The target is a DUF1488 family protein from Xanthomonadaceae, and the sequence shown may be one domain of it.

Target sequence: MNAIFTGKGTETLEGYSFQVRFLGREIACLVSSEALQDIDPENRFNSAEQQFLANQRHFVDQAERTIIAAIPAAVRVA

Starting antibody Fv, with heavy-chain residues marked H: and light-chain residues L:, each chain numbered sequentially: VH: EVQLQQSGAELVKPGASVKLSCTSSGFTSTRIYVQWVKQRPEEGLEWIGRIRPSNGKTKYDPKFQGKATITVDTSSNTAYLQLNSLTSEDTALYYCTRLRVLLDSLKEYWGQGTLVTVSA VL: DIQMTQSPASLSASVGETVTITCRASGNIVNALSWFQQKQGKSPQLLVYSASNLADGVPSRFSGSGSGTQYSLKINSLQPEDFGTYYCQHGLNLIRTFGGGTKLEIK

This is the structural model for those sequences.
Amino acid sequence: MNAIFTGKGTETLEGYSFQVRFLGREIACLVSSEALQDIDPENRFNSAEQQFLANQRHFVDQAERTIIAAIPAAVRVA
Amino acid sequence: EVQLQQSGAELVKPGASVKLSCTSSGFTSTRIYVQWVKQRPEEGLEWIGRIRPSNGKTKYDPKFQGKATITVDTSSNTAYLQLNSLTSEDTALYYCTRLRVLLDSLKEYWGQGTLVTVSA
Amino acid sequence: DIQMTQSPASLSASVGETVTITCRASGNIVNALSWFQQKQGKSPQLLVYSASNLADGVPSRFSGSGSGTQYSLKINSLQPEDFGTYYCQHGLNLIRTFGGGTKLEIK
């Protein structure tokens, strides 16, 4: 089951806040302006939303990996 | 001085492999992608792929999966493009390119191109 | 996957004219679009990035515009040094794809 961007997001002072649906839940995620610009400097003068949307797959995949890593070891099956 | 210097022209036989090089000078960050672009004679530009030198991660156009391998040696500031199983369709000029981020703009630097000729 | 159509494939114009080259995408590319110029026998040069921002050193007679699925490069007051081939390039998901190119010839 892959994380999916719900289409809900907003620009913040720190970067871009966005919602993913994963494991039957809606989870709030944040990508920093620094991370947006590091991934694709050619878009750095676009808005944070445009930078996120241009590389949405990358940031959603990163969010998924972060969510999985946050699951306690006692719950995860090896 | 910011510069990308590419290796010399190659004449190779079908079925062989070739490894092209692109040496950067004047770039201070290993986070700046190196990209490769193909141009066949009298044809347009085709983006091959990119590598981030700091972590070695690559991205390829699907058309070049299995054909091209991009690697980097950060100690010599040199990126490489290896092309496998050469055919006449691989006869082309190959460019490397890197972006430089300026305060209020961007500048993109291109190598001079390396001609690869695949001939029986 | 998003497909790009660049038009026209070729264009003849006189010095002093204004020309417009267009790229259309099959889906929204969110201003992740660049324009390149390639003069015969030379490496390509970046002209415009993020749809409308001029790269360093590019003359102001060049301008990019557009949003969503349709983008344009405009060259005001065409100069002899402007002939060559122009390419758009979209840049979603860290993949880059060049358009088919527009060959600009001076009458």
């Amino acid at each position: 089951m892959n994380a999916i961007f719900t289409g809900k997001g907003t620009e913040t002072l720190e970067g871009y806040s966005f919602q993913v649906r994963f494991l039957g839940r809606e989870i709030a995620c944040l990508v920093s302006s620094e991370a947006l610009q590091d991934i694709d400097p050619e878009n750095r003068f676009n808005s944070a939303e445009q930078q996120f949307l241009a590389n949405q797959r990358h940031f959603v995949d990163q969010a998924e990996r972060t969510i999985i890593a946050a699951i306690p070891a006692a719950v995860r099956v090896a | 001085e910011v510069q990308l210097q590419q290796s010399g022209a190659e004449l190779v036989k079908p079925g062989a492999s070739v490894k092209l090089s692109c040496t950067s000078s004047g770039f201070t960050s290993t986070r700046i992608y190196v990209q490769w672009v193909k141009q066949r004679p009298e044809e347009g530009l085709e983006w091959i792929g990119r590598i981030r030198p700091s972590n070695g991660k690559t991205k390829y156009d699907p058309k070049f999966q299995g054909k091209a391998t991009i690697t980097v040696d950060t100690s010599s500031n040199t990126a490489y493009l290896q092309l496998n199983s050469l055919t006449s369709e691989d006869t082309a000029l190959y460019y490397c390119t890197r972006l430089r981020v300026l305060l209020d703009s961007l500048k993109e630097y291109w190598g001079q191109g390396t001609l690869v000729t695949v001939s029986a | 996957d998003i497909q790009m159509t660049q038009s026209p494939a070729s264009l003849s114009a006189s010095v002093g004219e204004t020309v417009t080259i267009t790229c259309r995408a099959s889906g929204n590319i969110v201003n992740a679009l660049s324009w390149f110029q390639q003069k015969q026998g030379k490496s390509p040069q970046l002209l415009v990035y993020s749809a409308s921002n001029l790269a360093d050193g590019v003359p102001s007679r060049f301008s990019g515009s557009g949003s969503g699925t349709q983008y344009s490069l405009k060259i005001n007051s065409l100069q002899p040094e402007d002939f060559g081939t122009y390419y758009c390039q979209h840049g979603l998901n860290l993949i880059r794809t060049f358009g088919g190119g527009t060959k600009l010839e001076i009458k």

Every structure and ranking described here is a computed prediction; no binding was measured in the laboratory.

### Step 1: H:V101D/L:L94Q

The first step joined two mutations, H:V101D in CDR-H3 and L:L94Q in CDR-L3, and the pair ranked far lower than the incumbent, which was kept. In the incumbent, V101 lay against the target's R44, while L94 lay against I39, D40 and N55 and made a backbone hydrogen bond to N55. Neither new residue was placed reliably, so its contacts cannot be read. Swapping leucine's nonpolar side chain for a polar one beside I39 may have cost something, but the two mutations were not separated and the blame cannot be divided.

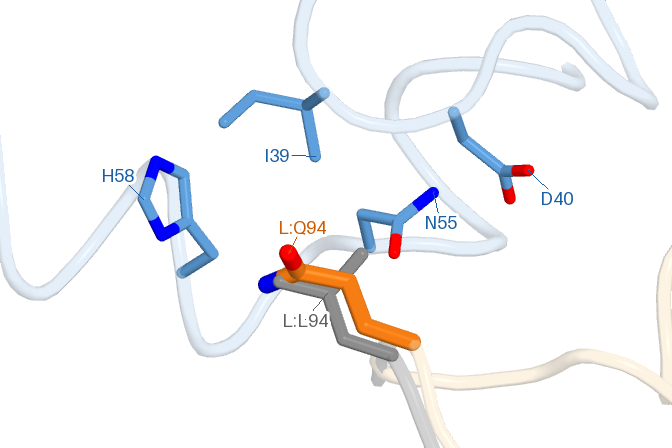
L:L94Q, with the old side chain in gray, the new one in orange and target residues I39, D40, N55 and H58 in blue. These views use one predicted model apiece and draw its polar contacts as dashes; the text counts only contacts that most of the models share.

### Step 2: L:A32N

L:A32N, in CDR-L1, ranked lower than the incumbent and was not carried forward. Alanine had made only slight contact with the target's N43, N46 and A54. Asparagine did more on paper: it hydrogen-bonded to D40 and lay against N43 and A54, and L:L94 picked up a contact with H58. These contacts do not explain the drop. The step is a reminder that an added hydrogen bond need not improve a predicted interface.

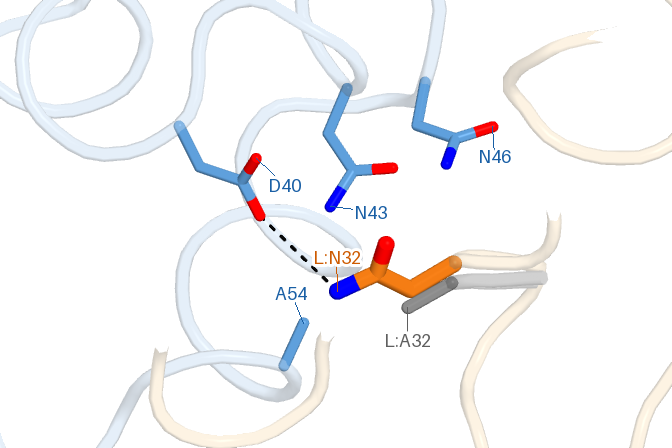
L:A32N beside target residues D40, N43, N46 and A54.

### Step 3: L:S50E

Replacing the small, neutral serine at L:50 in CDR-L2 with glutamate, L:S50E, gave a design that ranked far lower, so the incumbent stayed. The serine side chain had hydrogen-bonded to the backbone of E42 on the target. The new glutamate had no dependable position in the model. A likely reason for the fall is charge: the mutation put a second acid close to E42, where like charges repel.

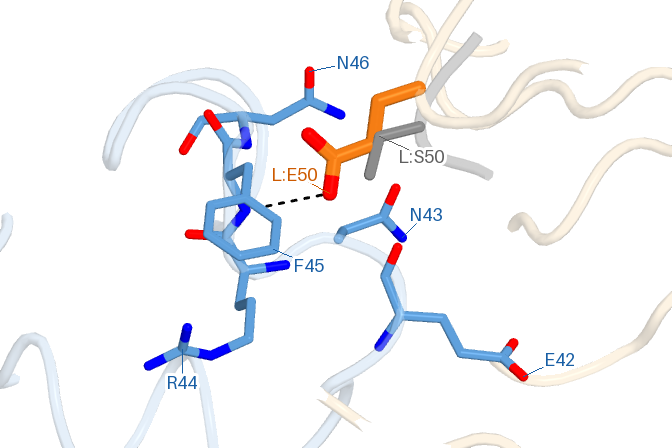
L:S50E beside target residues E42, N43, R44, F45 and N46.

### Step 4: L:G91N

L:G91N, in CDR-L3, ranked lower than the incumbent and was set aside. Glycine, with no side chain, had only grazed D40 and N55. Asparagine grazed D40, E42, N43 and N55 without forming a firm contact with any of them, and on the other chain H:Y33 lost its hydrogen bond to the backbone of I39. Perhaps the added bulk shifted the fit slightly while giving little in return.

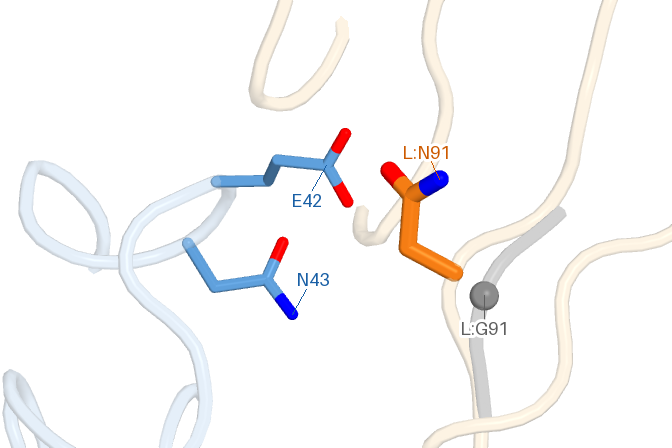
L:G91N beside target residues E42 and N43.

### Step 5: H:E108K

H:E108K, in CDR-H3, ranked higher than the incumbent and became the new one. The original glutamate sat near the target's E42, two negative charges side by side. Lysine reversed the binder's charge and formed a salt bridge with that same E42. Turning a repulsion into an attraction is the probable source of the gain, and this mutation was made alone.

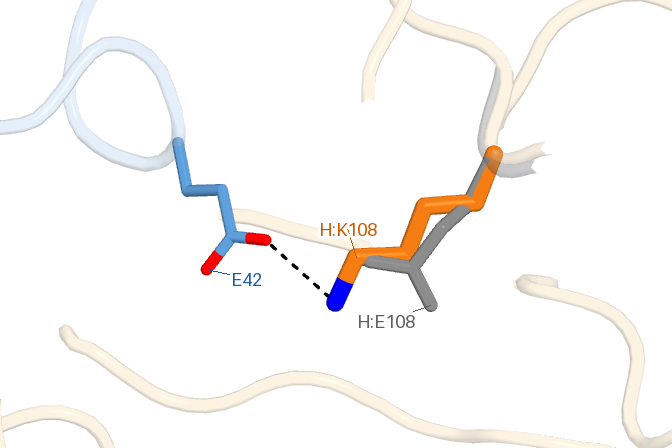
H:E108K beside target residue E42.

### Step 6: L:V30Y

With H:K108 in place, L:V30Y in CDR-L1 ranked higher and was carried forward. Valine had rested on Q50 and L53, on one of the target's helices. Tyrosine kept both contacts and added A54. The larger aromatic side chain probably covers more of this partly nonpolar helix surface.

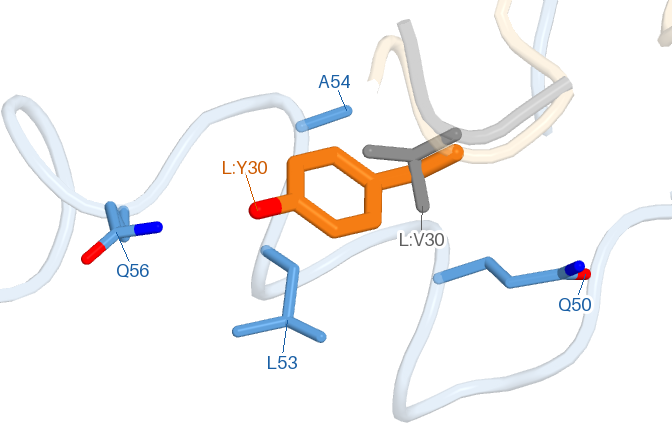
L:V30Y beside target residues Q50, L53, A54 and Q56.

### Step 7: L:A32T

L:A32T returned to the CDR-L1 position where asparagine had been tried, and it ranked higher, making it the new incumbent. Alanine's slight contacts gave way to a firmer one between threonine and N43. Elsewhere, H:Y33 came to rest on P41 and H:L106 on F45. Threonine's modest extra size may help fill the space by N43, but asparagine is similar in size and also touched N43, so size alone does not account for the contrast. The two were also tested in different backgrounds.

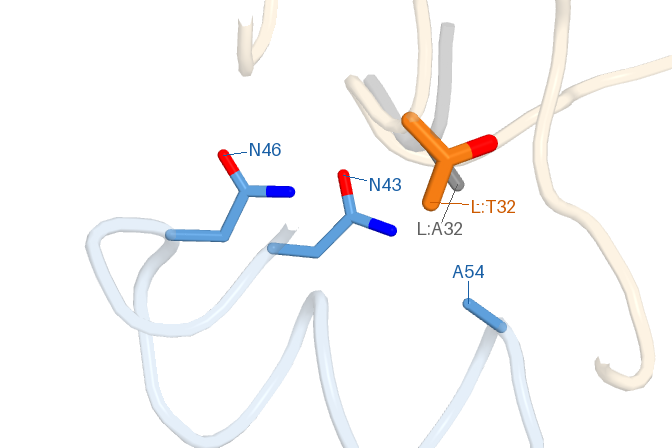
L:A32T beside target residues N43, N46 and A54.

### Step 8: H:D104T

H:D104T, in CDR-H3, ranked level with the incumbent, which was retained. Aspartate had only brushed F45 on the target, and threonine did the same. Since neither side chain engages the target firmly, it is reasonable that losing the charge made little difference.

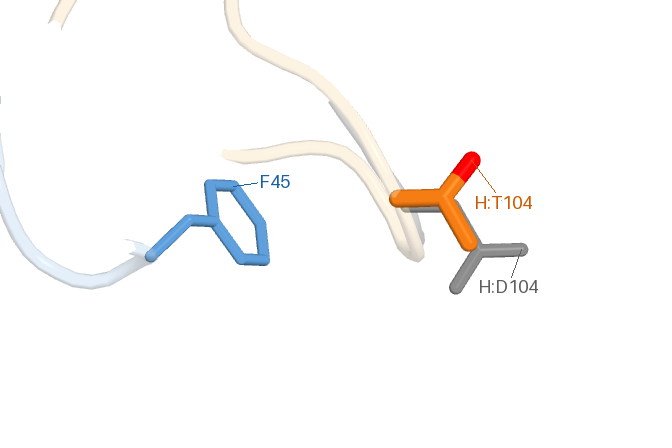
H:D104T beside target residue F45.

### Step 9: L:Y30N

L:Y30N replaced the tyrosine introduced earlier in CDR-L1 and finished about level, so tyrosine stayed. Asparagine still lay against L53 and A54 but gave up Q50, while its neighbor L:N31 gained packing against N46. That gain may have offset the loss. Either way, an aromatic ring does not appear essential at this position.

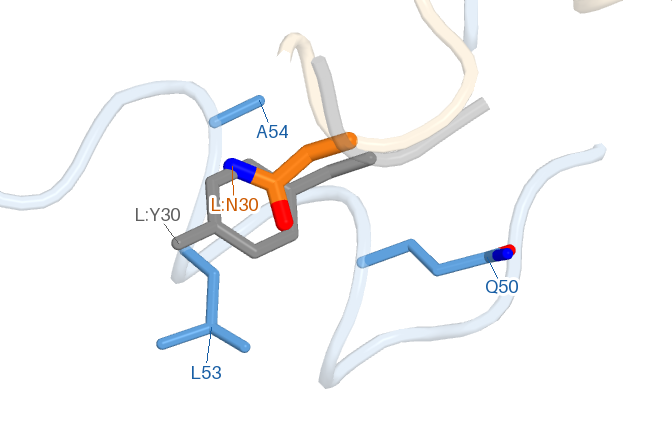
L:Y30N beside target residues Q50, L53 and A54.

### Step 10: L:N53G/L:L92Y

Two light-chain mutations came together here, L:N53G in CDR-L2 and L:L92Y in CDR-L3, and the pair ranked higher and was carried forward. N53 had only brushed F45, and glycine made no steady contact with the target. At 92, leucine and tyrosine both lay against A54. L:Y30 meanwhile lost its contact with Q50. The listed contacts do not show where the improvement came from, and neither mutation can be credited on its own.

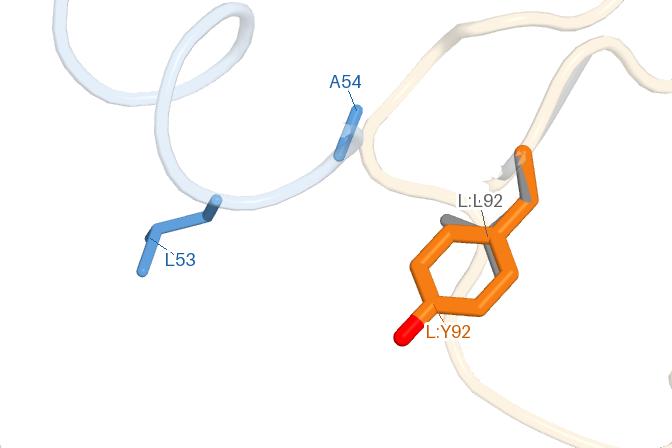
L:L92Y beside target residues L53 and A54.

### Step 11: L:Y30I/L:S50Y

L:Y30I in CDR-L1 and L:S50Y in CDR-L2 were made together, and the design ranked far lower; the incumbent was kept. Isoleucine held on to L53 and A54 and added a backbone hydrogen bond to Q50. At 50, serine had hydrogen-bonded to N43; tyrosine bonded to D40 instead and lay against D40, E42 and N43. The cost appeared elsewhere: H:Q35 lost its hydrogen bond to E42, H:K108 its packing on E42, and L:N31 its backbone hydrogen bond to N46. The much larger residue at 50 may have disturbed these neighbors, although the pair was never split.

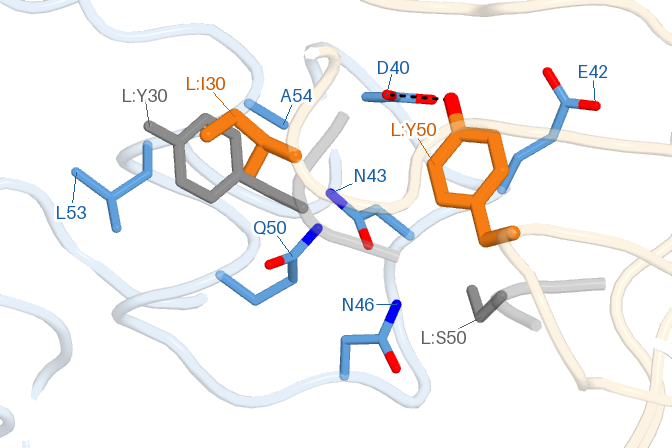
L:Y30I and L:S50Y beside target residues D40, E42, N43, N46, Q50, L53 and A54.

### Step 12: L:T32P

L:T32P, in CDR-L1, ranked far lower than the incumbent and was dropped. Threonine's contact with N43 was exchanged for one with A54. Nearby, L:N31 lost both its backbone hydrogen bond to N46 and its packing on Q50, and L:N93 lost its backbone hydrogen bond to N55. Proline's ring restricts the backbone, which could well have upset an area that relies on backbone hydrogen bonds.

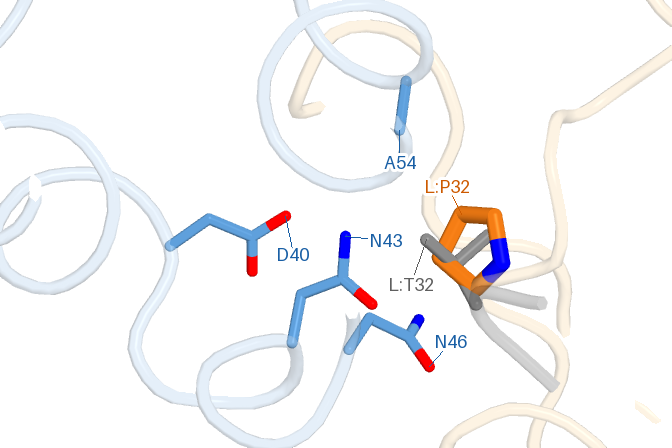
L:T32P beside target residues D40, N43, N46 and A54.

### Step 13: H:R52K

H:R52K, in CDR-H2, came out about even with the incumbent, and arginine was retained. Arginine had made both a salt bridge with the target's D38 and a hydrogen bond to that residue's backbone. Lysine kept the salt bridge but not the hydrogen bond, and L:L94 lost its contact with D40. Keeping the positive charge opposite D38 probably preserved most of what matters here.

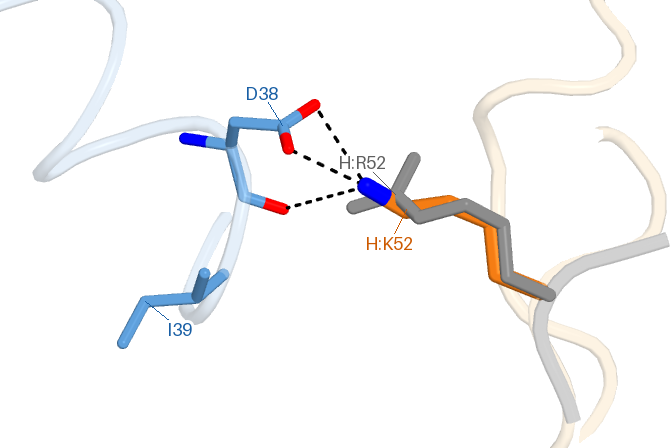
H:R52K beside target residues D38 and I39.

### Step 14: L:N31S

L:N31S, in CDR-L1, also ranked level, leaving the incumbent unchanged. The backbone hydrogen bond from position 31 to N46 survived. Where asparagine had lain against Q50, the serine side chain hydrogen-bonded to it. One small polar residue seems able to stand in for another.

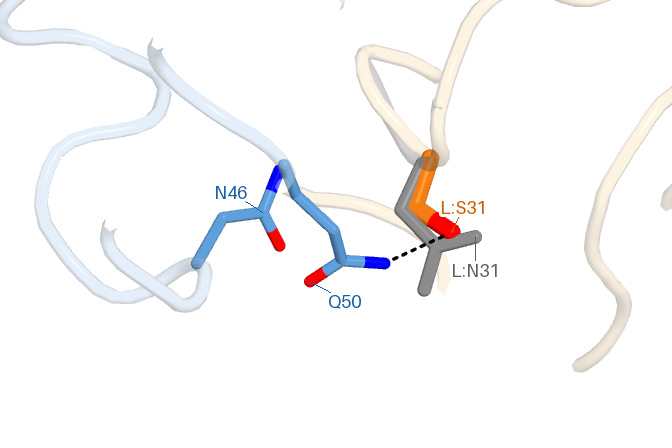
L:N31S beside target residues N46 and Q50.

### Step 15: L:N31L/L:T32Q

Two neighboring CDR-L1 mutations, L:N31L and L:T32Q, were combined, and the result ranked far lower, so neither was kept. L31 still lay against Q50, but the backbone hydrogen bond to N46 was gone. Q32 hydrogen-bonded to N43 and touched A54. Farther off, H:Q35 lost its hydrogen bond to E42, H:K108 its packing on E42, and L:L94 its contact with D40. Nonpolar leucine may suit the polar surroundings of N46 and Q50 poorly, but the share of each mutation is unknown.

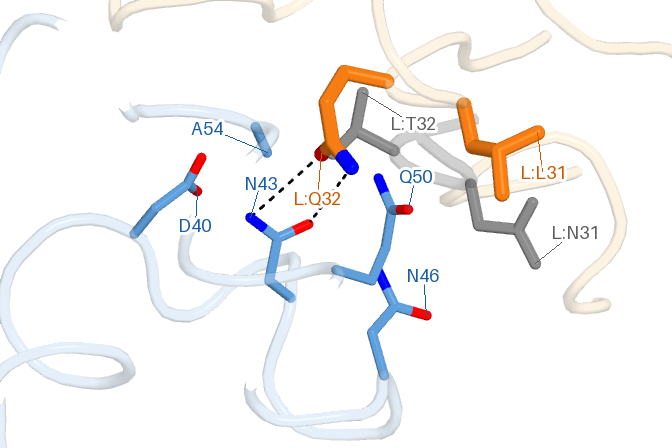
L:N31L and L:T32Q beside target residues D40, N43, N46, Q50 and A54.

### Step 16: H:D104V

H:D104V, in CDR-H3, ranked about the same as the incumbent, which stayed in place. Valine brushed F45 just as aspartate had. Aspartate, threonine and valine differ in charge and polarity, yet they ranked alike, which fits a position that contributes little direct contact.

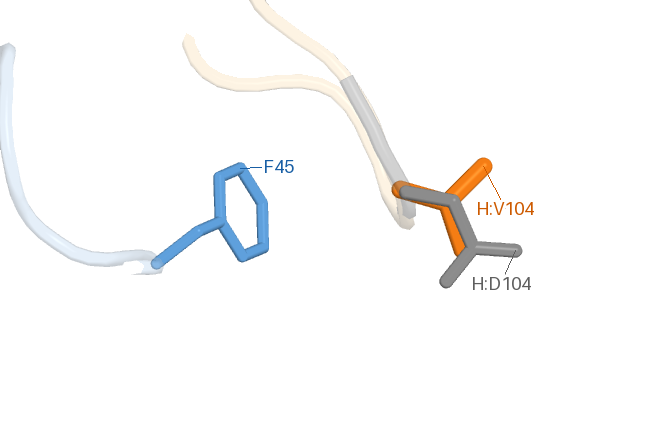
H:D104V beside target residue F45.

### The resulting design

The best design carries H:E108K, L:V30Y, L:A32T, L:N53G and L:L92Y. It ranked far higher than the starting antibody, and its interface was predicted with confidence.

Final design: VH: EVQLQQSGAELVKPGASVKLSCTSSGFTSTRIYVQWVKQRPEEGLEWIGRIRPSNGKTKYDPKFQGKATITVDTSSNTAYLQLNSLTSEDTALYYCTRLRVLLDSLKKYWGQGTLVTVSA VL: DIQMTQSPASLSASVGETVTITCRASGNIYNTLSWFQQKQGKSPQLLVYSASGLADGVPSRFSGSGSGTQYSLKINSLQPEDFGTYYCQHGYNLIRTFGGGTKLEIK

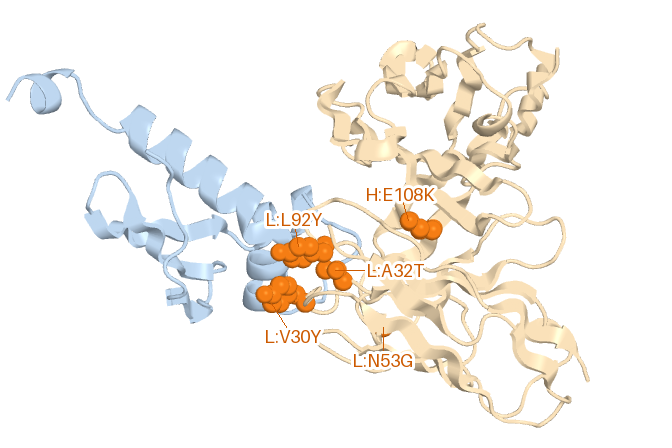
The whole final complex, with the target in pale blue, the binder in pale orange and the side chains that differ from the start as orange spheres.

### What this target wants from a binder

The predictions favor positive charge opposite the target's acids. H:K108 pairs with E42, and replacing the original glutamate there was a gain by itself. H:R31 and H:R52 pair with D38, and lysine served about as well as arginine at 52. L:R96 bridges D40 and E42, though it was never varied. An added acid near E42 is best avoided, as L:S50E showed.

The light chain covers the helix bearing Q50, L53 and A54. At L:30, tyrosine ranked above valine, but asparagine matched it, so reach across the helix seems to matter more than an aromatic ring. Tyrosine at L:92 is favored only as part of a pair with L:N53G.

Close to the loop at N43 and N46, modest side chains are the safer choice. Threonine suits L:32, whereas proline there ranked far lower and asparagine fell below alanine in the original background. L:31 accepts asparagine or serine; leucine failed only alongside L:T32Q. Serine remains the best choice tried at L:50, with the case against tyrosine clouded by L:Y30I. Glycine is preferred to asparagine at L:91.

Nonpolar contacts complete the interface: H:L99 on P41 and E42, H:L106 on E42 and F45, and L:L94 on I39 and its neighbors. The first two were never tested, and L:L94Q was tried only together with H:V101D, so their importance is inferred mainly from contacts. H:104 appears free to vary, which makes it a poor place to look for large predicted gains.